The target is SH3 domain-binding glutamic acid-rich-like protein, from Archelosauria.

Target sequence: MGTIRVYYTSVTGSRQVKQKQAEVTRILDINKTKYELIDVSISEHLLQEMRAKAGNPNAVPPQIFNGDDYCGDFEMLYEATENEEVWKFLKMASIDKPAREEIAV

Starting minibinder: SLIEELRREFSENAFQLIMAFAFVAFDYIREGKYRAVENMKNNVLNGQSPRQRRLMEEFHDIFIELVKKYGNRRSYEEVLEEAIREFLEKLAAQ

A model of the two together, with the target as the first chain:
């Protein structure tokens, strides 16, 4: 089962990081996406987990995953939102997350 | 030191990733999260040169096998040190 996870930091001096994290959750909420938040400020292990799973030693929050699969950062989510492809960004099959009504015959 | 010898074999980016991988994979393997380790192993190879990918894979495989064998009896630091020694010995023999 793939669970959407957003790695974020509750401890940051960067206004941009705070804004990006808020925008990520706003976009996911609008798209009716269930997700878990992981605060990397809690431990070095969580920060290194985010970076290793993303394959980027310089990755900073926010970073979005579906289970063990890396989806992307804020910029990629924002682009996917503009293109109406959030489900593709989240690596979800339409059957797994049918937010639309059933097709009537 | 062994870590500095290891660092000399990799680009800075690749070195940081193998260290992050080892730190996280030690716990994942002991918890039985093998699929997650394999996925992470593949992700850390992305964007690396062919030589760096080959060296990283060799180190990762050595480390994973040592954690499977000794992870319940040795510390992370002990397993990491042994993995570095084995990797460097393998390179010197080539």
């Amino acid at each position: 089962m793939g669970t959407i996870r957003v790695y974020y930091t509750s401890v940051t001096g960067s206004r941009q990081v705070k804004q990006k994290q808020a925008e990520v959750t706003r976009i996911l909420d609008i798209n009716k996406t269930k997700y878990e938040l992981i605060d990397v400020s809690i431990s070095e292990h969580l920060l290194q987990e985010m970076r290793a799973k993303a394959g980027n030693p310089n990755a900073v929050p926010p970073q979005i995953f579906n289970g063990d699969d890396y989806c992307g950062d804020f910029e990629m989510l924002y682009e996917a939102t503009e293109n109406e492809e959030v489900w593709k960004f989240l690596k979800m099959a339409s059957i797994d997350k049918p937010a639309r009504e059933e097709i009537a015959v | 030191s062994l870590i500095e010898e290891l660092r000399r074999e990799f680009s800075e980016n690749a070195f940081q990733l193998i260290m992050a991988f080892a730190f996280v994979a030690f716990d994942y393997i002991r918890e039985g999260k093998y699929r997650a380790v394999e996925n992470m192993k593949n992700n850390v190879l992305n964007g690396q040169s062919p030589r760096q990918r080959r060296l990283m894979e060799e180190f990762h495989d050595i480390f994973i096998e040592l954690v499977k064998k000794y992870g319940n009896r040795r510390s992370y630091e002990e397993v990491l040190e042994e993995a570095i020694r084995e990797f460097l010995e393998k390179l010197a023999a080539q």

All structures and binding outcomes here are computed predictions, with no affinity measurements behind them.

Design 1 made the swap N39→M in the binder's third helix, where the asparagine lay against target D68 and hydrogen-bonded to D69. It was expected to be a weaker binder than the starting design, which remained the incumbent. No reliable pose emerged. Methionine cannot donate that hydrogen bond, which may have mattered in this setting.

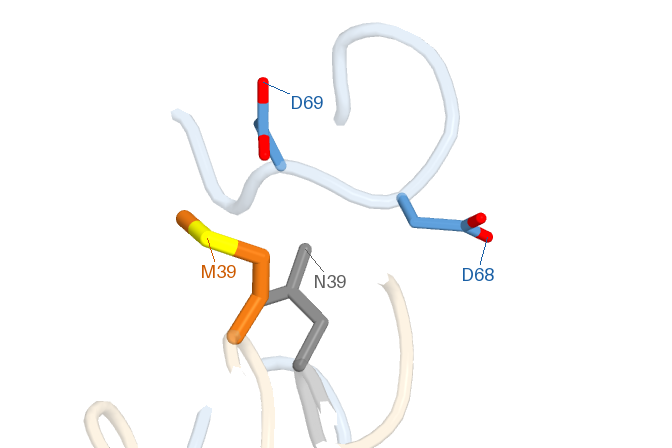
N39→M beside target D68 and D69, with the old side chain in gray, the new one in orange and the target's residues in blue. Here and below, any dashes link polar atoms that lie close in one sampled model; the text goes by what most predictions agree on, which may be fewer bonds.

Design 2 tried Y28→E in the second helix, replacing a tyrosine that rested on target E49 and hydrogen-bonded to it. The prediction was for a weaker binder, with no dependable placement. Trading a hydrogen-bond donor for an acid beside E49 was a plausible cost, at least with the rest of the starting sequence intact.

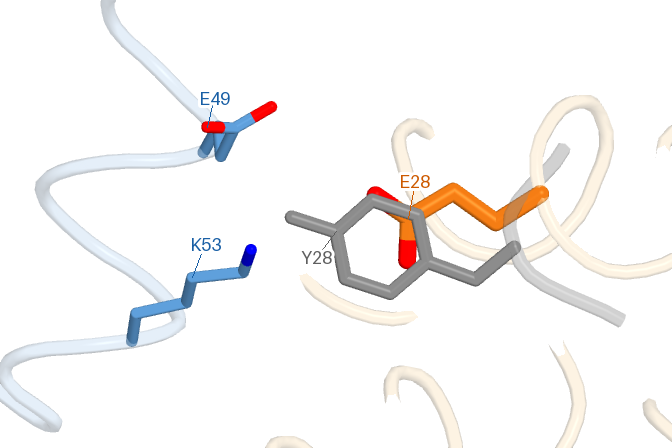
Y28→E with target E49 and K53.

In design 3, Q16→K changed a second-helix glutamine that leaned on P57 in a target loop. This was expected to be a stronger binder and became the incumbent. The lysine kept the P57 contact and added a hydrogen bond to target N58, probably because its long chain could lie along the proline while its amine reached further.

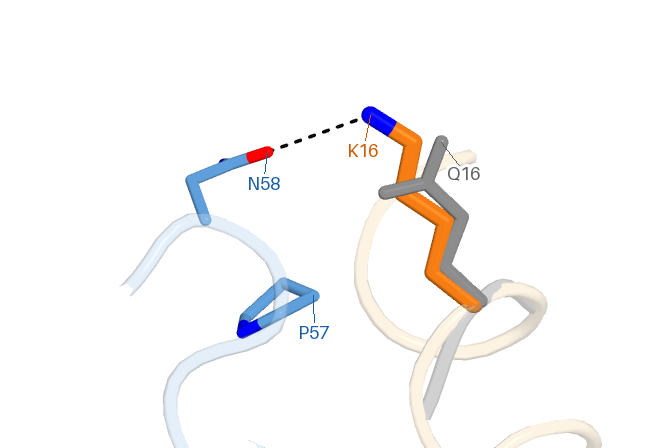
Q16→K with target P57 and N58.

Design 4 carried V24→A, at a second-helix valine that sat against Q48 and E49 on a target helix. A much weaker binder was expected, and its pose was uncertain. Alanine lacks valine's two branching methyl groups, so it likely left a gap between the helices.

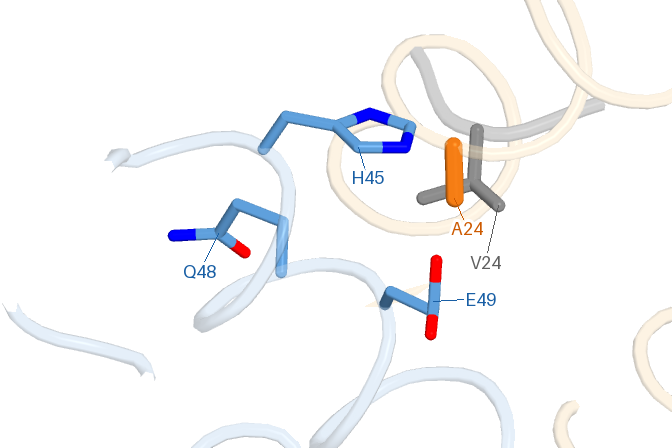
V24→A with target H45, Q48 and E49.

Design 5 combined L17→Q/A20→G/D27→H/Y28→Q along the second helix. L17 had covered target G55, N56 and P57, A20 had touched Q48, and D27 and Y28 had hydrogen-bonded to H45 and E49 respectively. The variant was expected to be a far weaker binder and could not be placed reliably. Lost nonpolar surface and a helix-loosening glycine may both have contributed, but no swap could be singled out.

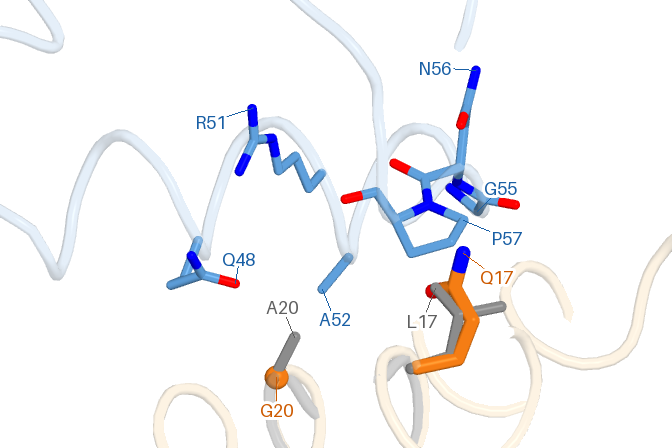
L17→Q/A20→G overlaid on the earlier design's pose, with target Q48, R51, A52 and G55 to P57.

Design 6 paired F23→L/Y28→K, replacing the ring that lay across target E44, H45 and Q48 and the tyrosine bonded to E49. It came out as a much weaker predicted binder, without a trustworthy pose. Lysine might have suited E49 by charge, but losing two aromatic contacts together perhaps outweighed that.

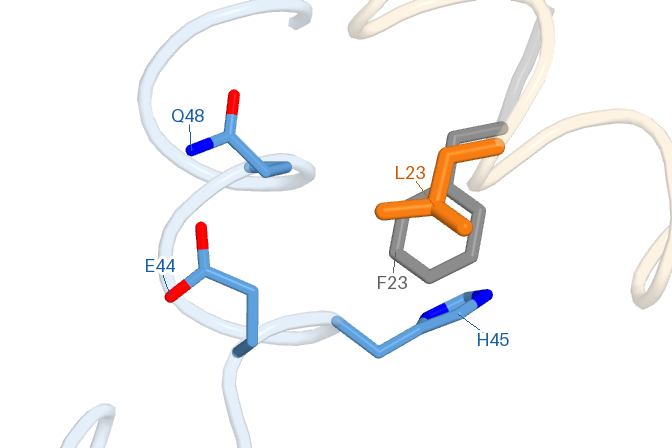
F23→L with target E44, H45 and Q48.

Design 7 made the swaps V24→A/D27→T, altering the valine against target Q48 and E49 and the aspartate bonded to H45. It was expected to be a weaker binder than the incumbent. A24 only grazed E49, and T27 scarcely reached H45. Binder F23 also lost target E44, while binder A36 settled against D68. The hold on the target helix appeared to have loosened.

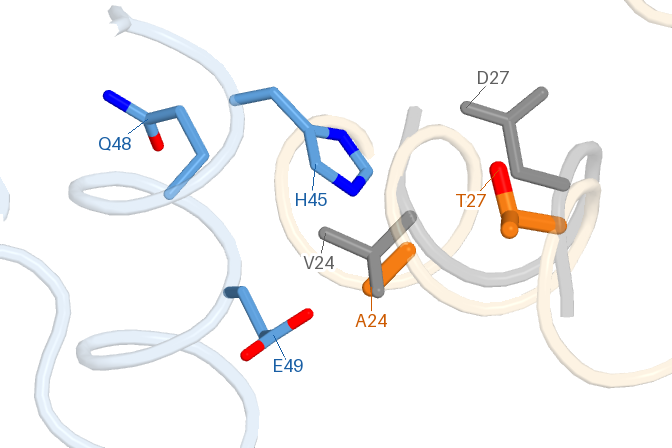
V24→A/D27→T with target H45, Q48 and E49.

Design 8 introduced N39→D, where the incumbent's asparagine rested on target D68. Here a weaker binder was predicted. The aspartate had nearly the same shape but put a negative charge close to target D68 and D69, making repulsion the likely cause.

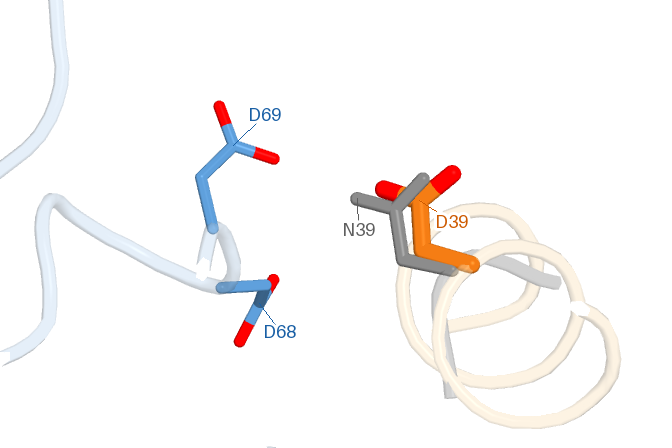
N39→D with target D68 and D69.

Design 9 carried A20→R/F23→A/Y28→D/N43→L. A20 had touched target Q48, F23 had spanned E44, H45 and Q48, Y28 had bonded to E49, and N43, in the third helix, had hydrogen-bonded to the backbone of K53. The expectation was a far weaker binder, and no convincing pose was found. Crowding by arginine, the missing rings and the loss of the backbone bond were all possible causes.

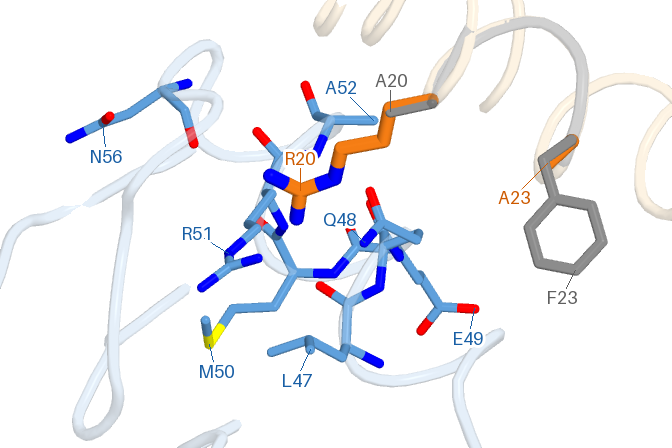
A20→R/F23→A superimposed on the earlier design's pose, with target L47 to A52 and N56.

Design 10 used D27→E to lengthen the acid that hydrogen-bonded to target H45. It was expected to be about as strong a binder as the incumbent, which stayed in place. The glutamate hardly touched H45, suggesting that this hydrogen bond contributed little by itself.

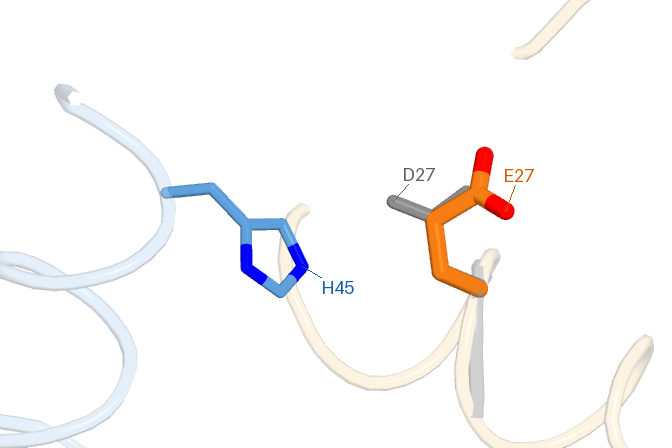
D27→E with target H45.

Design 11 tested N43→D, at the asparagine bonded to the backbone of target K53. This single swap was expected to give a much weaker binder, and it left no reliable pose. Asparagine's amide can donate a hydrogen bond to a backbone carbonyl, whereas a charged aspartate cannot, which probably explained the loss.

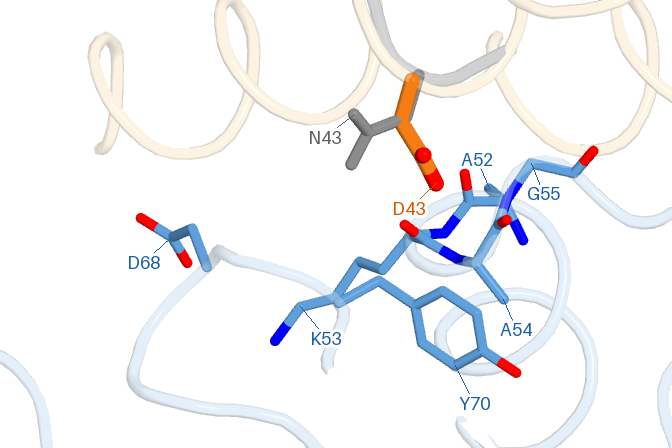
N43→D overlaid on the earlier design's pose, with target A52 to G55, D68 and Y70.

Design 12 combined K16→R/L17→M/F23→Y/V24→A. K16 had contacted target P57 and N58, L17 had covered G55 to P57, and F23 and V24 had lain along the target helix at E44, H45, Q48 and E49. A far weaker binder was predicted, with its placement unresolved. V24→A had been similarly damaging alone, so the three more conservative swaps could not be judged.

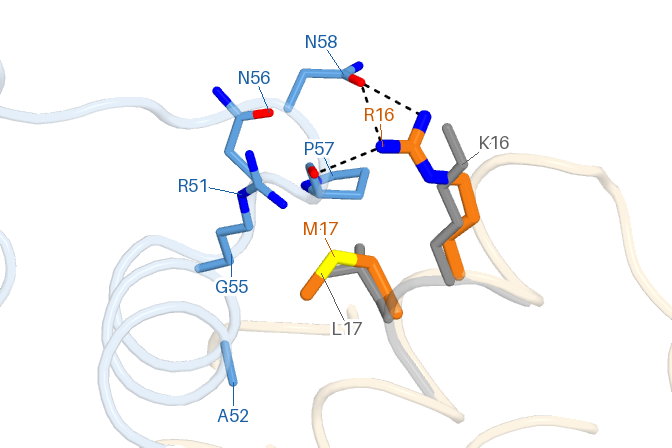
K16→R/L17→M with target R51, A52 and G55 to N58.

In design 13, A36→S replaced a third-helix alanine that only brushed target D68. The variant was expected to be a stronger binder and took over as incumbent, with K16 retained. Serine hydrogen-bonded to D68, so a small, neutral donor apparently suited this acidic spot.

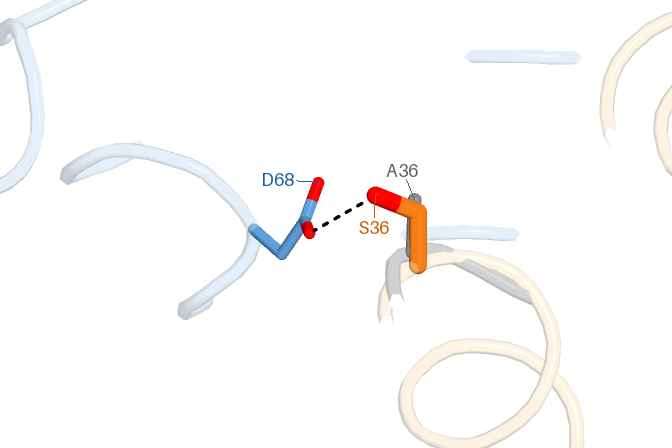
A36→S with target D68.

Design 14 made the swaps F23→E/Y28→E/N39→M/V44→T. F23 had lain on target E44, H45 and Q48, Y28 had bonded to E49, N39 by now barely reached D68, and V44, in the third helix, had rested on A52. Together they gave a stronger predicted binder, and all four passed into the new incumbent.

E23 kept only the H45 contact, M39 lay against D68, and T44 stayed on A52. E28 sat near the like-charged E49 but formed a salt bridge with target K53, and binder R35 gained one with D68. Meanwhile, binder V24 lost Q48, and the hydrogen bonds from binder D27 and S36 disappeared. The salt bridges may have offset these losses, though no single swap could be credited. Y28→E and N39→M had each been unfavorable alone, so their effects evidently depended on the surrounding sequence.

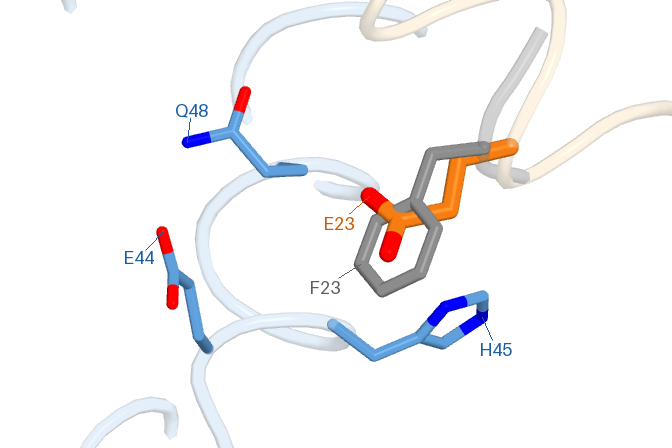
F23→E with target E44, H45 and Q48.

Design 15 tried D27→L/N43→S, changing an aspartate that now just grazed target H45 and the asparagine bonded to the K53 backbone. It was expected to be a much weaker binder and had no dependable pose. Serine may have been too short to keep the backbone bond, although the leucine could also have contributed.

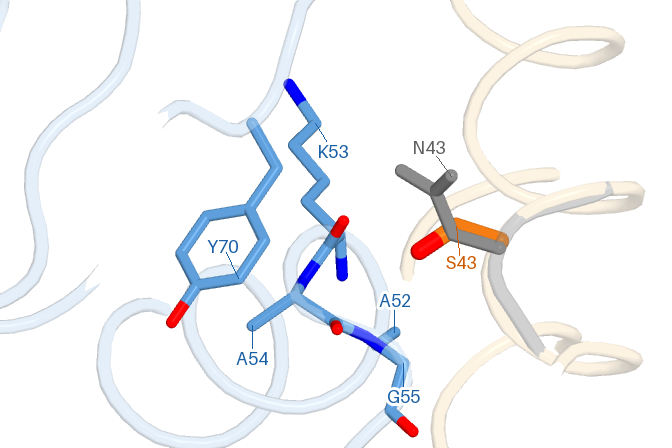
N43→S superimposed on the earlier design's pose, with target A52 to G55 and Y70.

Design 16 paired E23→L/N42→R. The glutamate had rested on target H45, while N42, in the third helix, had no lasting target contact. A stronger binder was expected, and this became the incumbent. L23 lay against both H45 and Q48, and binder D27 regained its hydrogen bond to H45. R42 likewise made no stable contact, so the leucine's packing was the more visible explanation, though arginine's charge might have helped near an acidic surface.

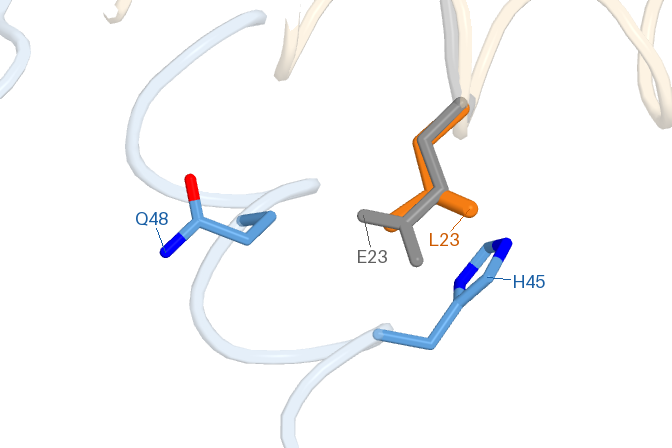
E23→L with target H45 and Q48.

Design 17 carried V24→D/R35→K/N43→H/T44→I. V24 had pressed on target E49, R35 had formed salt bridges with D68 and D69, N43 had bonded to the K53 backbone, and T44 had touched A52. The result was a far weaker predicted binder that could not be positioned with confidence. An acid facing E49 and the loss of N43 were the likeliest causes, but the swaps were not separated.

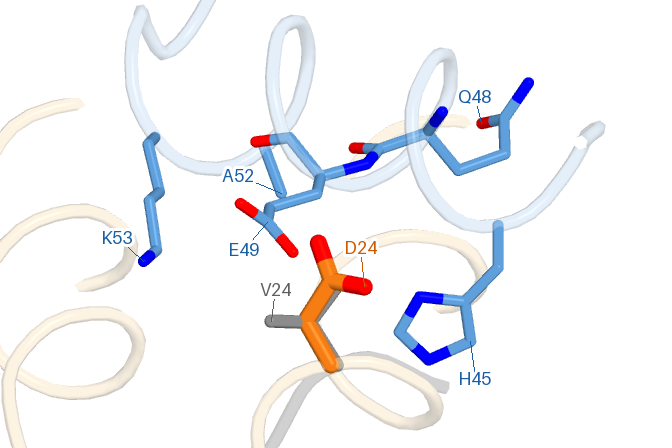
V24→D overlaid on the earlier design's pose, with target H45, Q48, E49, A52 and K53.

Design 18 made the swaps L23→Y/S36→D, where leucine had lain on target H45 and Q48 and serine had only skimmed K53 and D68. It was expected to be a much weaker binder. Y23 extended to target E44 and binder V24 recovered Q48, but D36 pressed a negative charge against D68. Binder R35 lost both salt bridges, and D27 lost its bond to H45. Repulsion at the acidic patch probably outweighed the added packing.

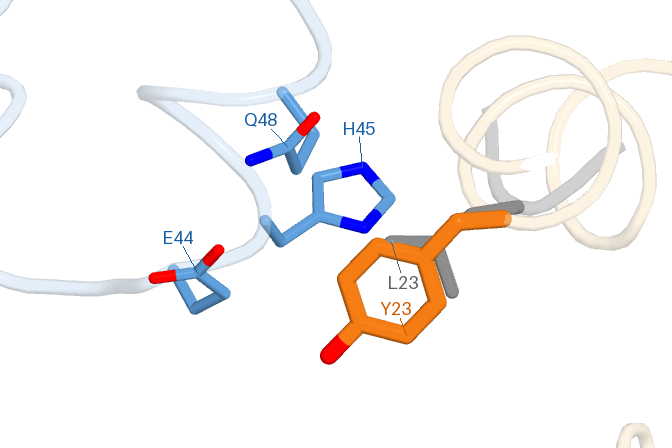
L23→Y with target E44, H45 and Q48.

The best overall was design 16, which differed from the start by Q16→K/F23→L/Y28→E/A36→S/N39→M/N42→R/V44→T. It was expected to be a far stronger binder than the starting design, and its interface was modelled with confidence.

Final sequence: SLIEELRREFSENAFKLIMAFALVAFDEIREGKYRSVEMMKRNTLNGQSPRQRRLMEEFHDIFIELVKKYGNRRSYEEVLEEAIREFLEKLAAQ

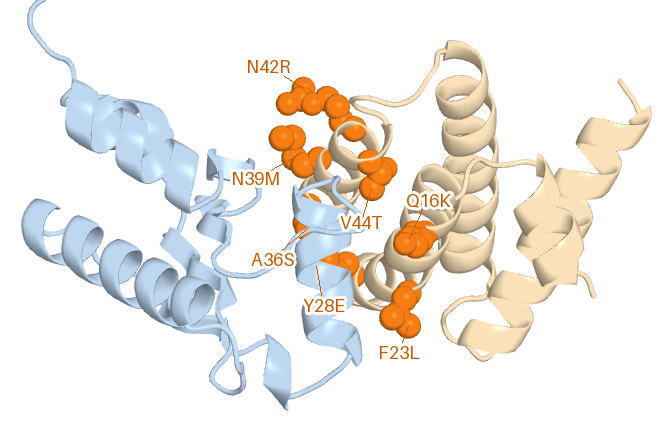
The whole final complex, with the target in pale blue, the binder in pale orange and the side chains that differ from the start as orange spheres.

The predictions favored a binder that covered the target's helix and the loop after it. On the loop, binder N13, K16 and L17 gathered around P57, with lysine also bonding to N58. Along the helix, A20, L23 and V24 supplied nonpolar packing against target H45, Q48 and E49, while binder M40 and T44 covered A52. Valine at binder position 24 and asparagine at 43, bonded to the target's K53 backbone, looked most worth keeping, since every design that replaced either was predicted to be weaker. Binder position 27 accepted either acid, and E28 could pair with target K53, though it was favored only in combination with other swaps.

At the target's D68 and D69, the predictions favored positive or neutral partners, such as the salt-bridging R35 and a small serine at binder position 36. They argued against aspartate at binder positions 36, 39 and 43, and against shrinking the valine at 24.